The target is a DUF1871 domain-containing protein from an unclassified Geomicrobium.

Target sequence: MTQTIEIAVKKIIDEWDPQLLLLGGAPLDEYDVEIKQIIVQLEKTSDANHLANRIKQIFDESFSDDHDWNACVRVAHIIWQERSSNH

Starting nanobody, numbered sequentially along the chain: QVQLVESGGGLVQAGGSLRLSCAASGITDDITSMGWYRQAPGKERELVAGISIFLDEPYYADSVKGRFTISRDNAKNTVYLQMNSLKPEDTAVYYCAALRQSGDPYTYWGQGTQVTVSS

Modelled complex:
């Protein structure tokens, strides 16, 4: 995975802001641990829905919460589209 | 850079309703989320509700779920908080917040509007 995909994933996840932590003033690297995990999973998945499941697992474990499945699907498809546009 | 103007606060009896509004002006085309925080005297500021403008997805604190609804105007940088079934413990100053990641600072706050719920 290139630095371009890492930048794209960070932009998408930070704009999602699923715990509203950035809105509340958290540092801009708040989600960077989860972003790194997503990039690892992106290389191990074969479709956007499998990526969505991994995104949900990553965030549910990190924040001990139940993240909305439809939001995870939308985020995963946007990420998948970024990967595919220059693949 | 971004100015936030809250309105709609006031005094209401327990069980009543209020609707708060927050209008954003200035450099607003890259706001990615907006929301409401509240602070009661002697307590820390706490999240009440927020919305990801990017995904149009709301989030609620457990204490307000089912009673409060956050929404926004599709054509405007305005968010609303409909507060139903108000309780005395909802008494606080309510602050609007907006996130603009390319801003400095990243988070913008309004001046706050007082909500007082009498028993």
């Amino acid at each position: 995975m290139t630095q371009t995909i890492e930048i794209a994933v960070k932009k998408i996840i930070d704009e999602w802001d699923p715990q509203l932590l950035l809105l509340g003033g958290a540092p801009l690297d708040e989600y960077d641990v989860e972003i790194k995990q997503i990039i690892v999973q992106l290389e191990k998945t074969s479709d956007a829905n499998h990526l969505a499941n991994r995104i949900k697992q990553i965030f549910d474990e990190s924040f001990s919460d139940d993240h909305d499945w439809n939001a995870c699907v939308r985020v995963a498809h946007i990420i998948w589209q970024e990967r595919s546009s220059n693949h | 850079q971004v100015q936030l103007v809250e309105s709609g606060g006031g005094l209401v009896q327990a069980g009543g309703s209020l609707r708060l509004s927050c209008a954003a002006s200035g450099i607003t085309d890259d706001i990615t989320s907006m929301g409401w925080y509240r602070q009661a005297p002697g307590k820390e500021r706490e999240l009440v509700a927020g919305i990801s403008i990017f995904l149009d997805e709301p989030y609620y604190a457990d204490s307000v779920k089912g009673r409060f609804t956050i929404s926004r105007d599709n054509a405007k940088n305005t968010v609303y908080l409909q507060m139903n079934s108000l309780k005395p413990e909802d008494t606080a100053v309510y602050y609007c917040a907006a996130l603009r990641q390319s801003g400095d600072p990243y988070t913008y706050w309004g001046q706050g509007t007082q909500v007082t719920v009498s028993s």

All structures here are computed rather than measured, as is every judgment of whether a change strengthens, weakens or preserves binding.

## Variant 1: L99R and Y106P

Both changes fall in the binder's CDR3, where L99 rests on target L22 and L23, and Y106 on target L28. Predicted binding deteriorates sharply versus the running best, here the starting design. No reliable complex emerges. A charge among leucines or a proline constraining the loop could each be responsible.

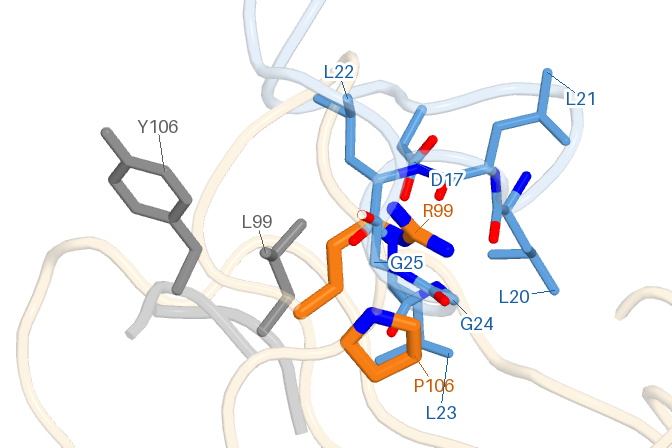
L99R and Y106P on the earlier pose near target L22 and L23, with old side chains gray, new ones orange and target residues blue. These views use one predicted model apiece and draw its polar contacts as dashes; a bond that most other predictions lack is treated as absent in the text.

## Variant 2: S33W and L99F

Binder S33, in CDR1, grazes target D17, L20 and L23, while L99 meets target L22 and L23. After S33W and L99F, the binder is predicted to hold on far more loosely than the running best does. Its placement becomes uncertain, perhaps because one or both rings crowd the target's leucines.

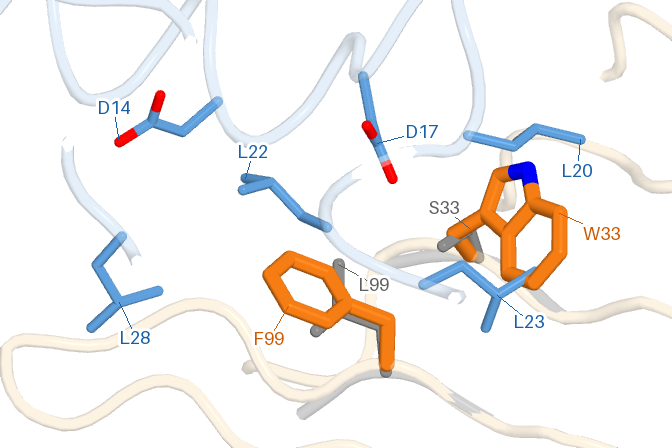
S33W and L99F on the earlier pose, with target D17, L20, L22 and L23.

## Variant 3: S33M and E57L

The lightly touching S33 becomes methionine, and E57, a CDR2 acid near the target's like-charged D68, becomes leucine. Predicted binding goes down steeply, and the model finds no convincing arrangement. Any relief of charge repulsion is apparently outweighed, though the cost cannot be assigned to either change.

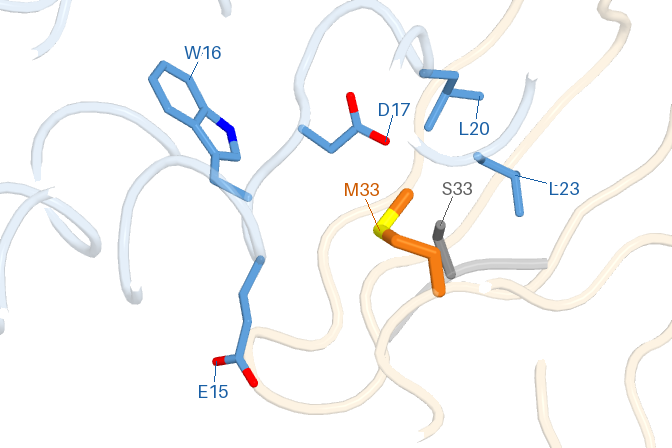
S33M beside target D17, L20 and L23.

## Variant 4: S33A

This change only removes the hydroxyl from the serine bordering target D17, L20 and L23. Computed binding falls far below the running best, with no dependable binding mode. Crowding cannot be the cause, and the serine's faint contacts do not explain so large a loss.

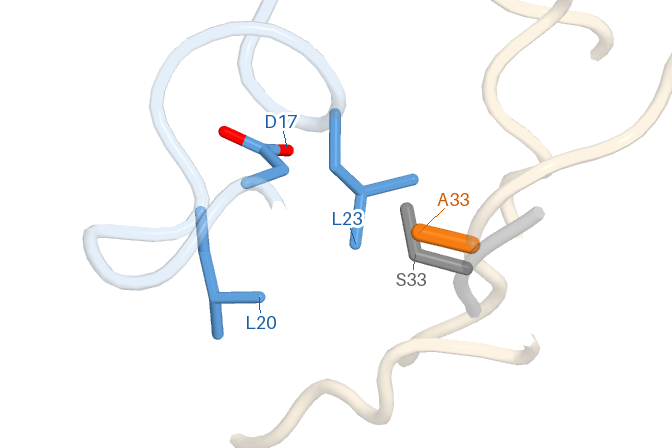
S33A beside target D17, L20 and L23.

## Variant 5: G35L

Binder G35, in CDR1, brushes target L23. After G35L, the binder's predicted grip is much looser than that of the running best, and it has no well-defined position. The absence of a side chain probably leaves room for target L23, which binder Y37, A97, L99 and T107 surround.

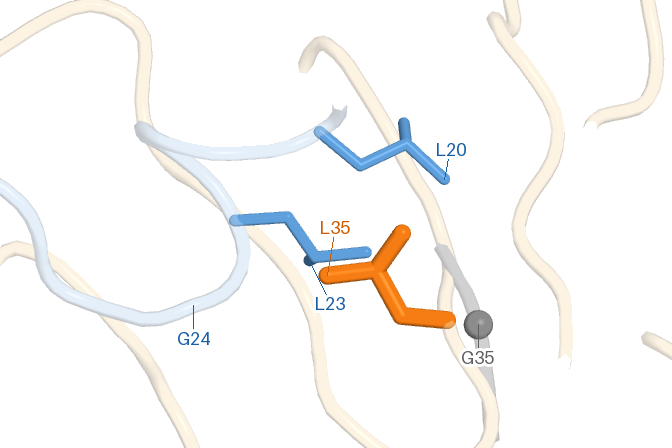
G35L on the earlier pose, with target L20, L23 and G24.

## Variant 6: F54A and L99M

Binder F54, in CDR2, lies against target I12, E15, W16 and I78, and L99 against target L22 and L23. Predicted binding stays about level, and the starting design remains the running best.

M99 preserves the leucine contacts, A54 reaches only target E15, and binder E57 now meets target A71. The aromatic ring at 54 seems dispensable, although gains elsewhere could mask its loss.

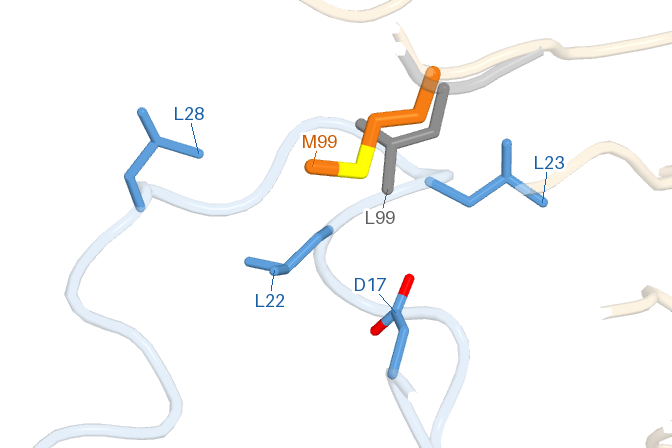
L99M among target D17, L22, L23 and L28.

## Variant 7: I53F and E57D

In CDR2, I53 has no lasting contact with the target, and E57 sits near target D68. Predicted binding improves over the running best, and both changes are carried forward.

F53 still makes no consistent contact, and D57 remains near the same acid. A shorter acid or a better-supported loop might help, but the contacts do not account for the gain.

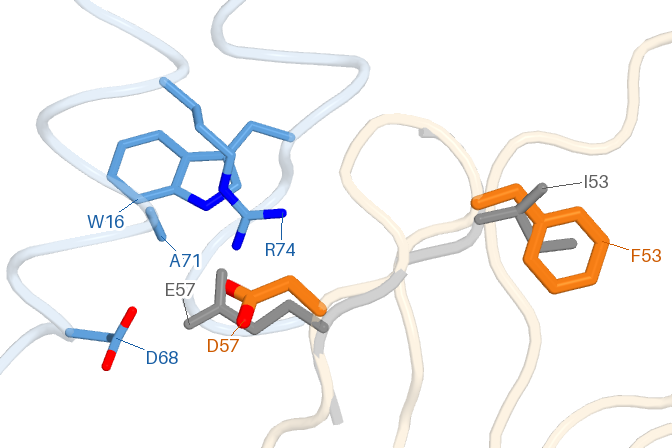
E57D and I53F, with target W16, D68, A71 and R74.

## Variant 8: Q101L

Binder Q101, in CDR3, touches target D14 and hydrogen-bonds to its backbone. After Q101L, the binder is predicted to hold on more tightly than the running best does, so the leucine stays.

L101 lies along target D14 and E15, and binder L99 gains target D17. The glutamine's hydrogen bond disappears, as do those from binder S52 to the backbone of target E15 and W16. Wider packing probably compensates, since even acidic residues offer carbon atoms for a leucine to cover.

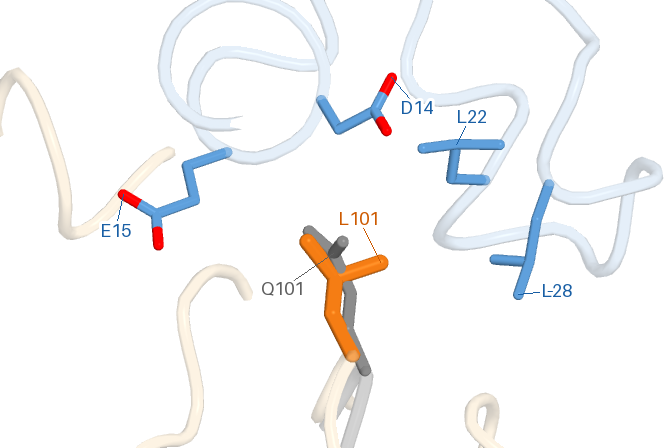
Q101L with target D14, E15, L22 and L28.

## Variant 9: G50L and F54E

In CDR2, G50 skims target L20, and F54 covers target I12, E15, W16 and I78. Predicted binding drops heavily, leaving no trustworthy complex. The leucine may crowd target L20, or the glutamate may be ill suited to a largely nonpolar patch with its own acid.

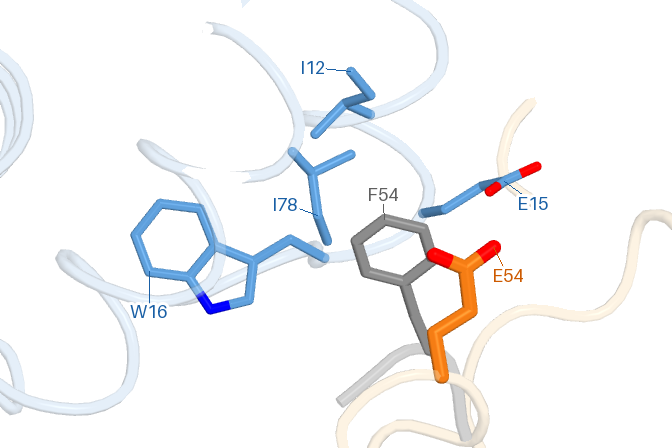
F54E on the earlier pose, with target I12, E15, W16 and I78.

## Variant 10: S33Y and Y106M

Binder S33 lightly touches target D17 and L23, while Y106 rests on target L28 and hydrogen-bonds to the backbone of A26. Modelled binding deteriorates greatly versus the running best, and the binder cannot be placed with confidence. Bulk at 33 is again a suspect, but the loss of Y106 may contribute.

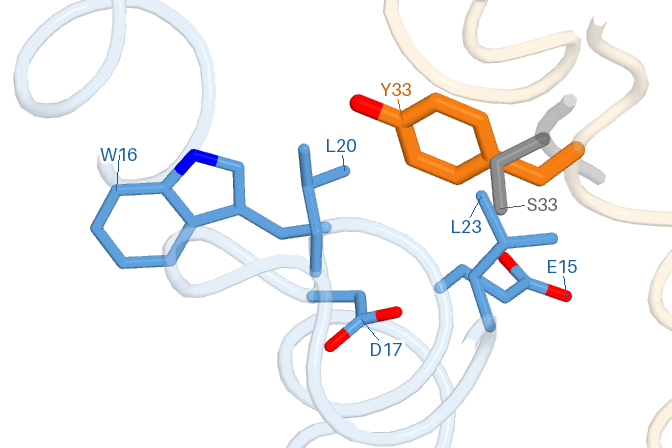
S33Y beside target E15, W16, D17, L20 and L23.

## Variant 11: F54L

The ring that meets target I12, E15, W16 and I78 gives way to a smaller nonpolar group. After F54L, the binder is expected to hold on more tightly, making this the running best.

L54 keeps those contacts except I12. Binder S52 regains its hydrogen bonds to the backbone of target E15 and W16, and binder D57 forms a salt bridge with target R74, though L99 loses target D17. Leucine plausibly lets CDR2 settle more favorably while still covering the patch.

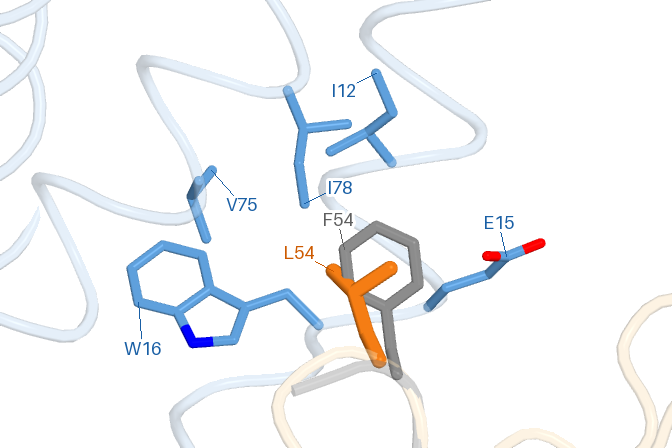
F54L with target I12, E15, W16, V75 and I78.

## Variant 12: Y106F

Binder Y106 contacts target L28 and hydrogen-bonds to the backbone of target A26. With Y106F, predicted binding stays about where it is, and the tyrosine is retained. F106 lies against target G25 and L28, suggesting that the hydrogen bond adds little or that the new packing offsets it.

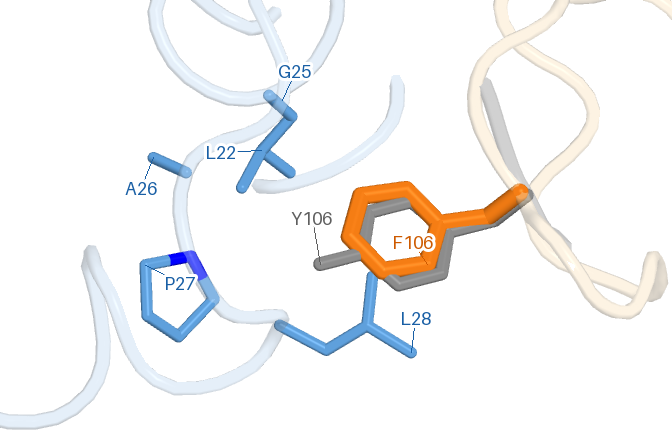
Y106F with target G25, A26, P27 and L28.

## Variant 13: L55V and D104E

In CDR2, L55 touches target W16, A71, R74 and V75, and its backbone hydrogen-bonds to R74. In CDR3, D104 has no regular target partner. Predicted binding improves over the running best, and both changes are kept.

V55 retains all but the W16 contact, and E104 remains unengaged. Binder S52 now packs against target W16, while D57 hydrogen-bonds to that tryptophan and meets target A71. The D57 salt bridge is lost, along with hydrogen bonds from binder Y37 to target L20 and from Y106 to target A26. Valine may make room around W16, but neither change is tested alone.

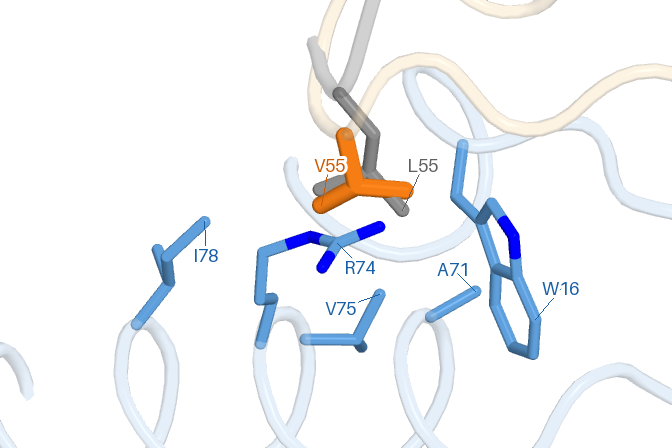
L55V with target W16, A71, R74, V75 and I78.

## Variant 14: S52D

Binder S52, in CDR2, leans on target W16 and hydrogen-bonds to the backbone of E15 and W16. After S52D, the binder is predicted to hold on far more loosely than the running best does, with no credible docking position. With serine still at 33, this site may be unable to accommodate an acid that cannot donate hydrogen bonds to backbone carbonyls.

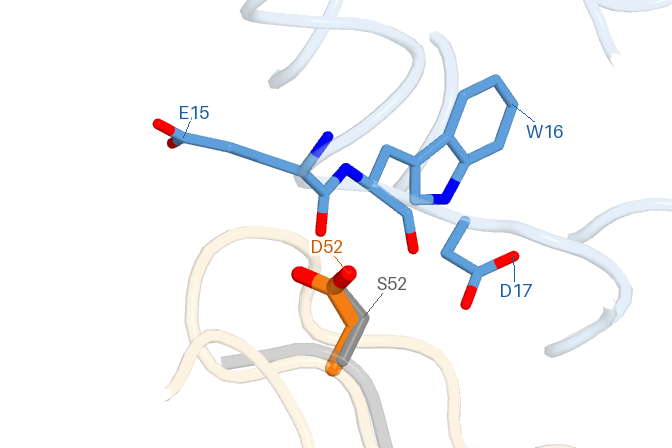
S52D on the earlier pose, with target E15, W16 and D17.

## Variant 15: L54T and A98D

Binder L54 now contacts target I12, E15, W16 and I78, and A98, in CDR3, just reaches target L23. With L54T and A98D, computed binding goes down a long way.

The binder shifts: T54 merely grazes target S46, D98 has no stable partner, and V55 leaves target A71. Both changes add polarity near nonpolar target surfaces, and either could displace the binder.

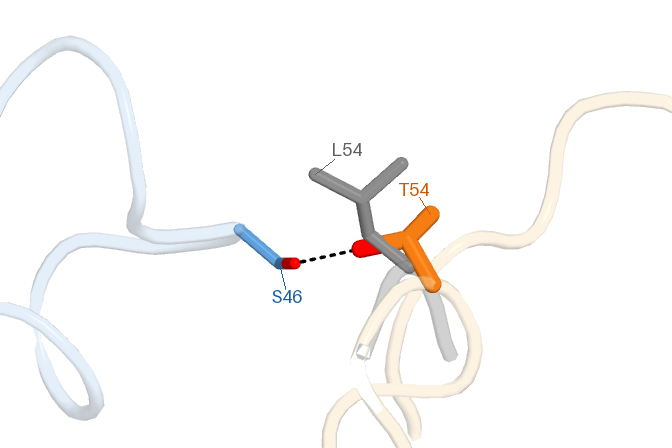
L54T near target S46, with the old binder laid onto the new pose.

## Variant 16: L101W

Binder L101 lies along target D14 and E15. With L101W, predicted binding holds roughly steady versus the running best, which keeps its leucine. The tryptophan retains target D14 and exchanges E15 for L22 and L28. The site seems open enough for a large ring, with no net benefit.

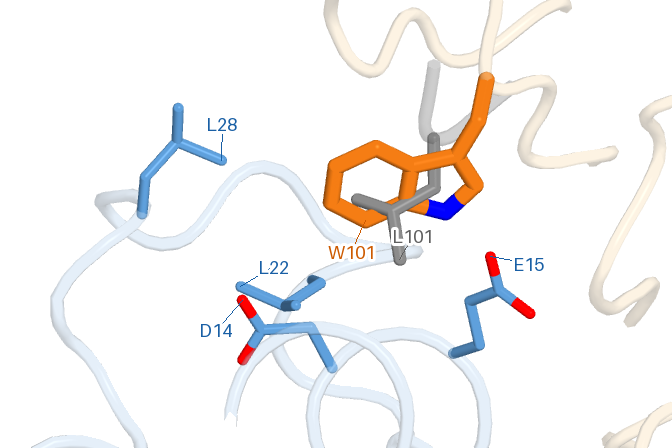
L101W with target D14, E15, L22 and L28.

## Variant 17: S33A and S52D

Binder S33 borders target D17, L20 and L23, while S52 touches target W16 and bonds to the backbone of E15 and W16. After both changes, the binder is predicted to hold on more tightly, and the pair is carried forward.

A33 grazes target L20 and L23, and D52 rests on target W16 without the serine's hydrogen bonds. Each change alone sharply weakened predicted binding, S33A in the starting design and S52D in the very design used here. The effect of D52 thus depends on position 33. Removing that hydroxyl may give the aspartate room, but the contacts do not establish a mechanism.

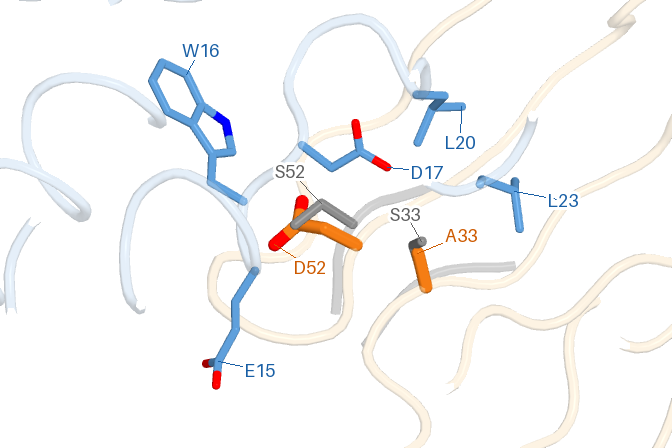
S33A and S52D with target E15, W16, D17, L20 and L23.

## Variant 18: A33H and A97Y

Binder A33 brushes target L20 and L23, and A97, in CDR3, sits against target L23. Predicted binding falls steeply, and no clear complex forms in the model. One or both rings probably intrude on the space that target L23 occupies.

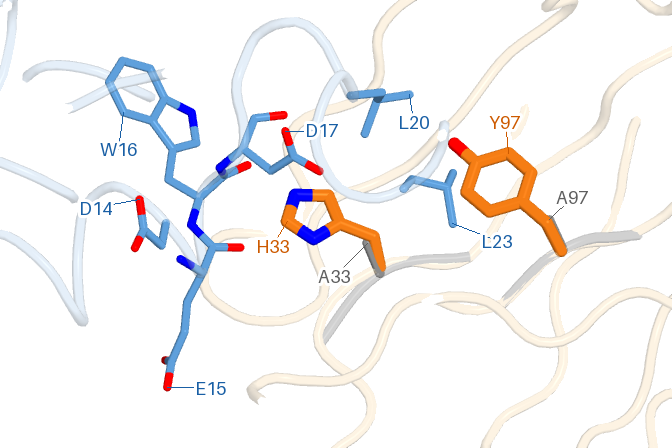
A33H and A97Y on the earlier pose, with target D17, L20 and L23.

## What the predictions favor

The best design overall is variant 17, carrying S33A, S52D, I53F, F54L, L55V, E57D, Q101L and D104E. Its interface is modelled with confidence, and its predicted binding is far better than that of the starting design.

Final sequence: QVQLVESGGGLVQAGGSLRLSCAASGITDDITAMGWYRQAPGKERELVAGIDFLVDDPYYADSVKGRFTISRDNAKNTVYLQMNSLKPEDTAVYYCAALRLSGEPYTYWGQGTQVTVSS

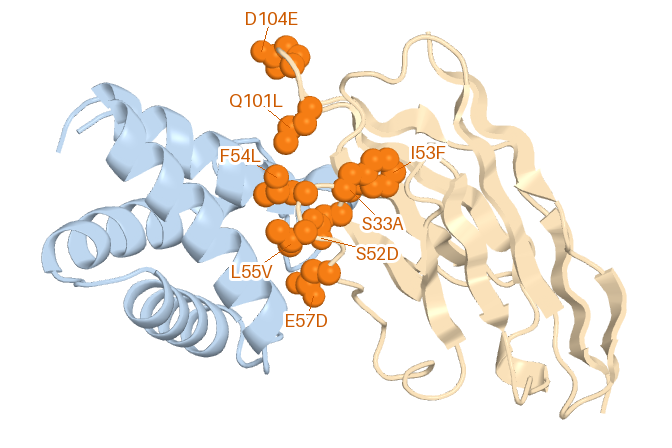
The final complex, with the target pale blue, the binder pale orange and side chains that differ from the start as orange spheres.

The predictions favor nonpolar cover for the target's leucine-rich stretch. Binder L47 and Y59 meet target L20, while Y37, A97, L99 and T107 enclose target L23, with Y37 and T107 also hydrogen-bonding to the backbone of target G24 and L23, respectively. Glycine is preferred over leucine at binder position 35. Every variant with a bulky residue at 33, 50 or 97 fares poorly, though always alongside a second change.

Around target W16, the predictions favor modest aliphatic side chains: leucine at binder 54, reaching target I12, E15 and I78 as well, and valine at 55, whose backbone bonds to target R74. Aspartate at binder 57 hydrogen-bonds to W16 and is tolerated near target D68. Along target D14 and E15, binder 101 does better with leucine than glutamine and gains nothing from tryptophan.

The changes to avoid are added bulk around target L20 and L23 and, less certainly, a polar residue at binder 54 or a charge at 98 or 99. Binder A33 and D52 are favored as a pair, and neither is supported without the other.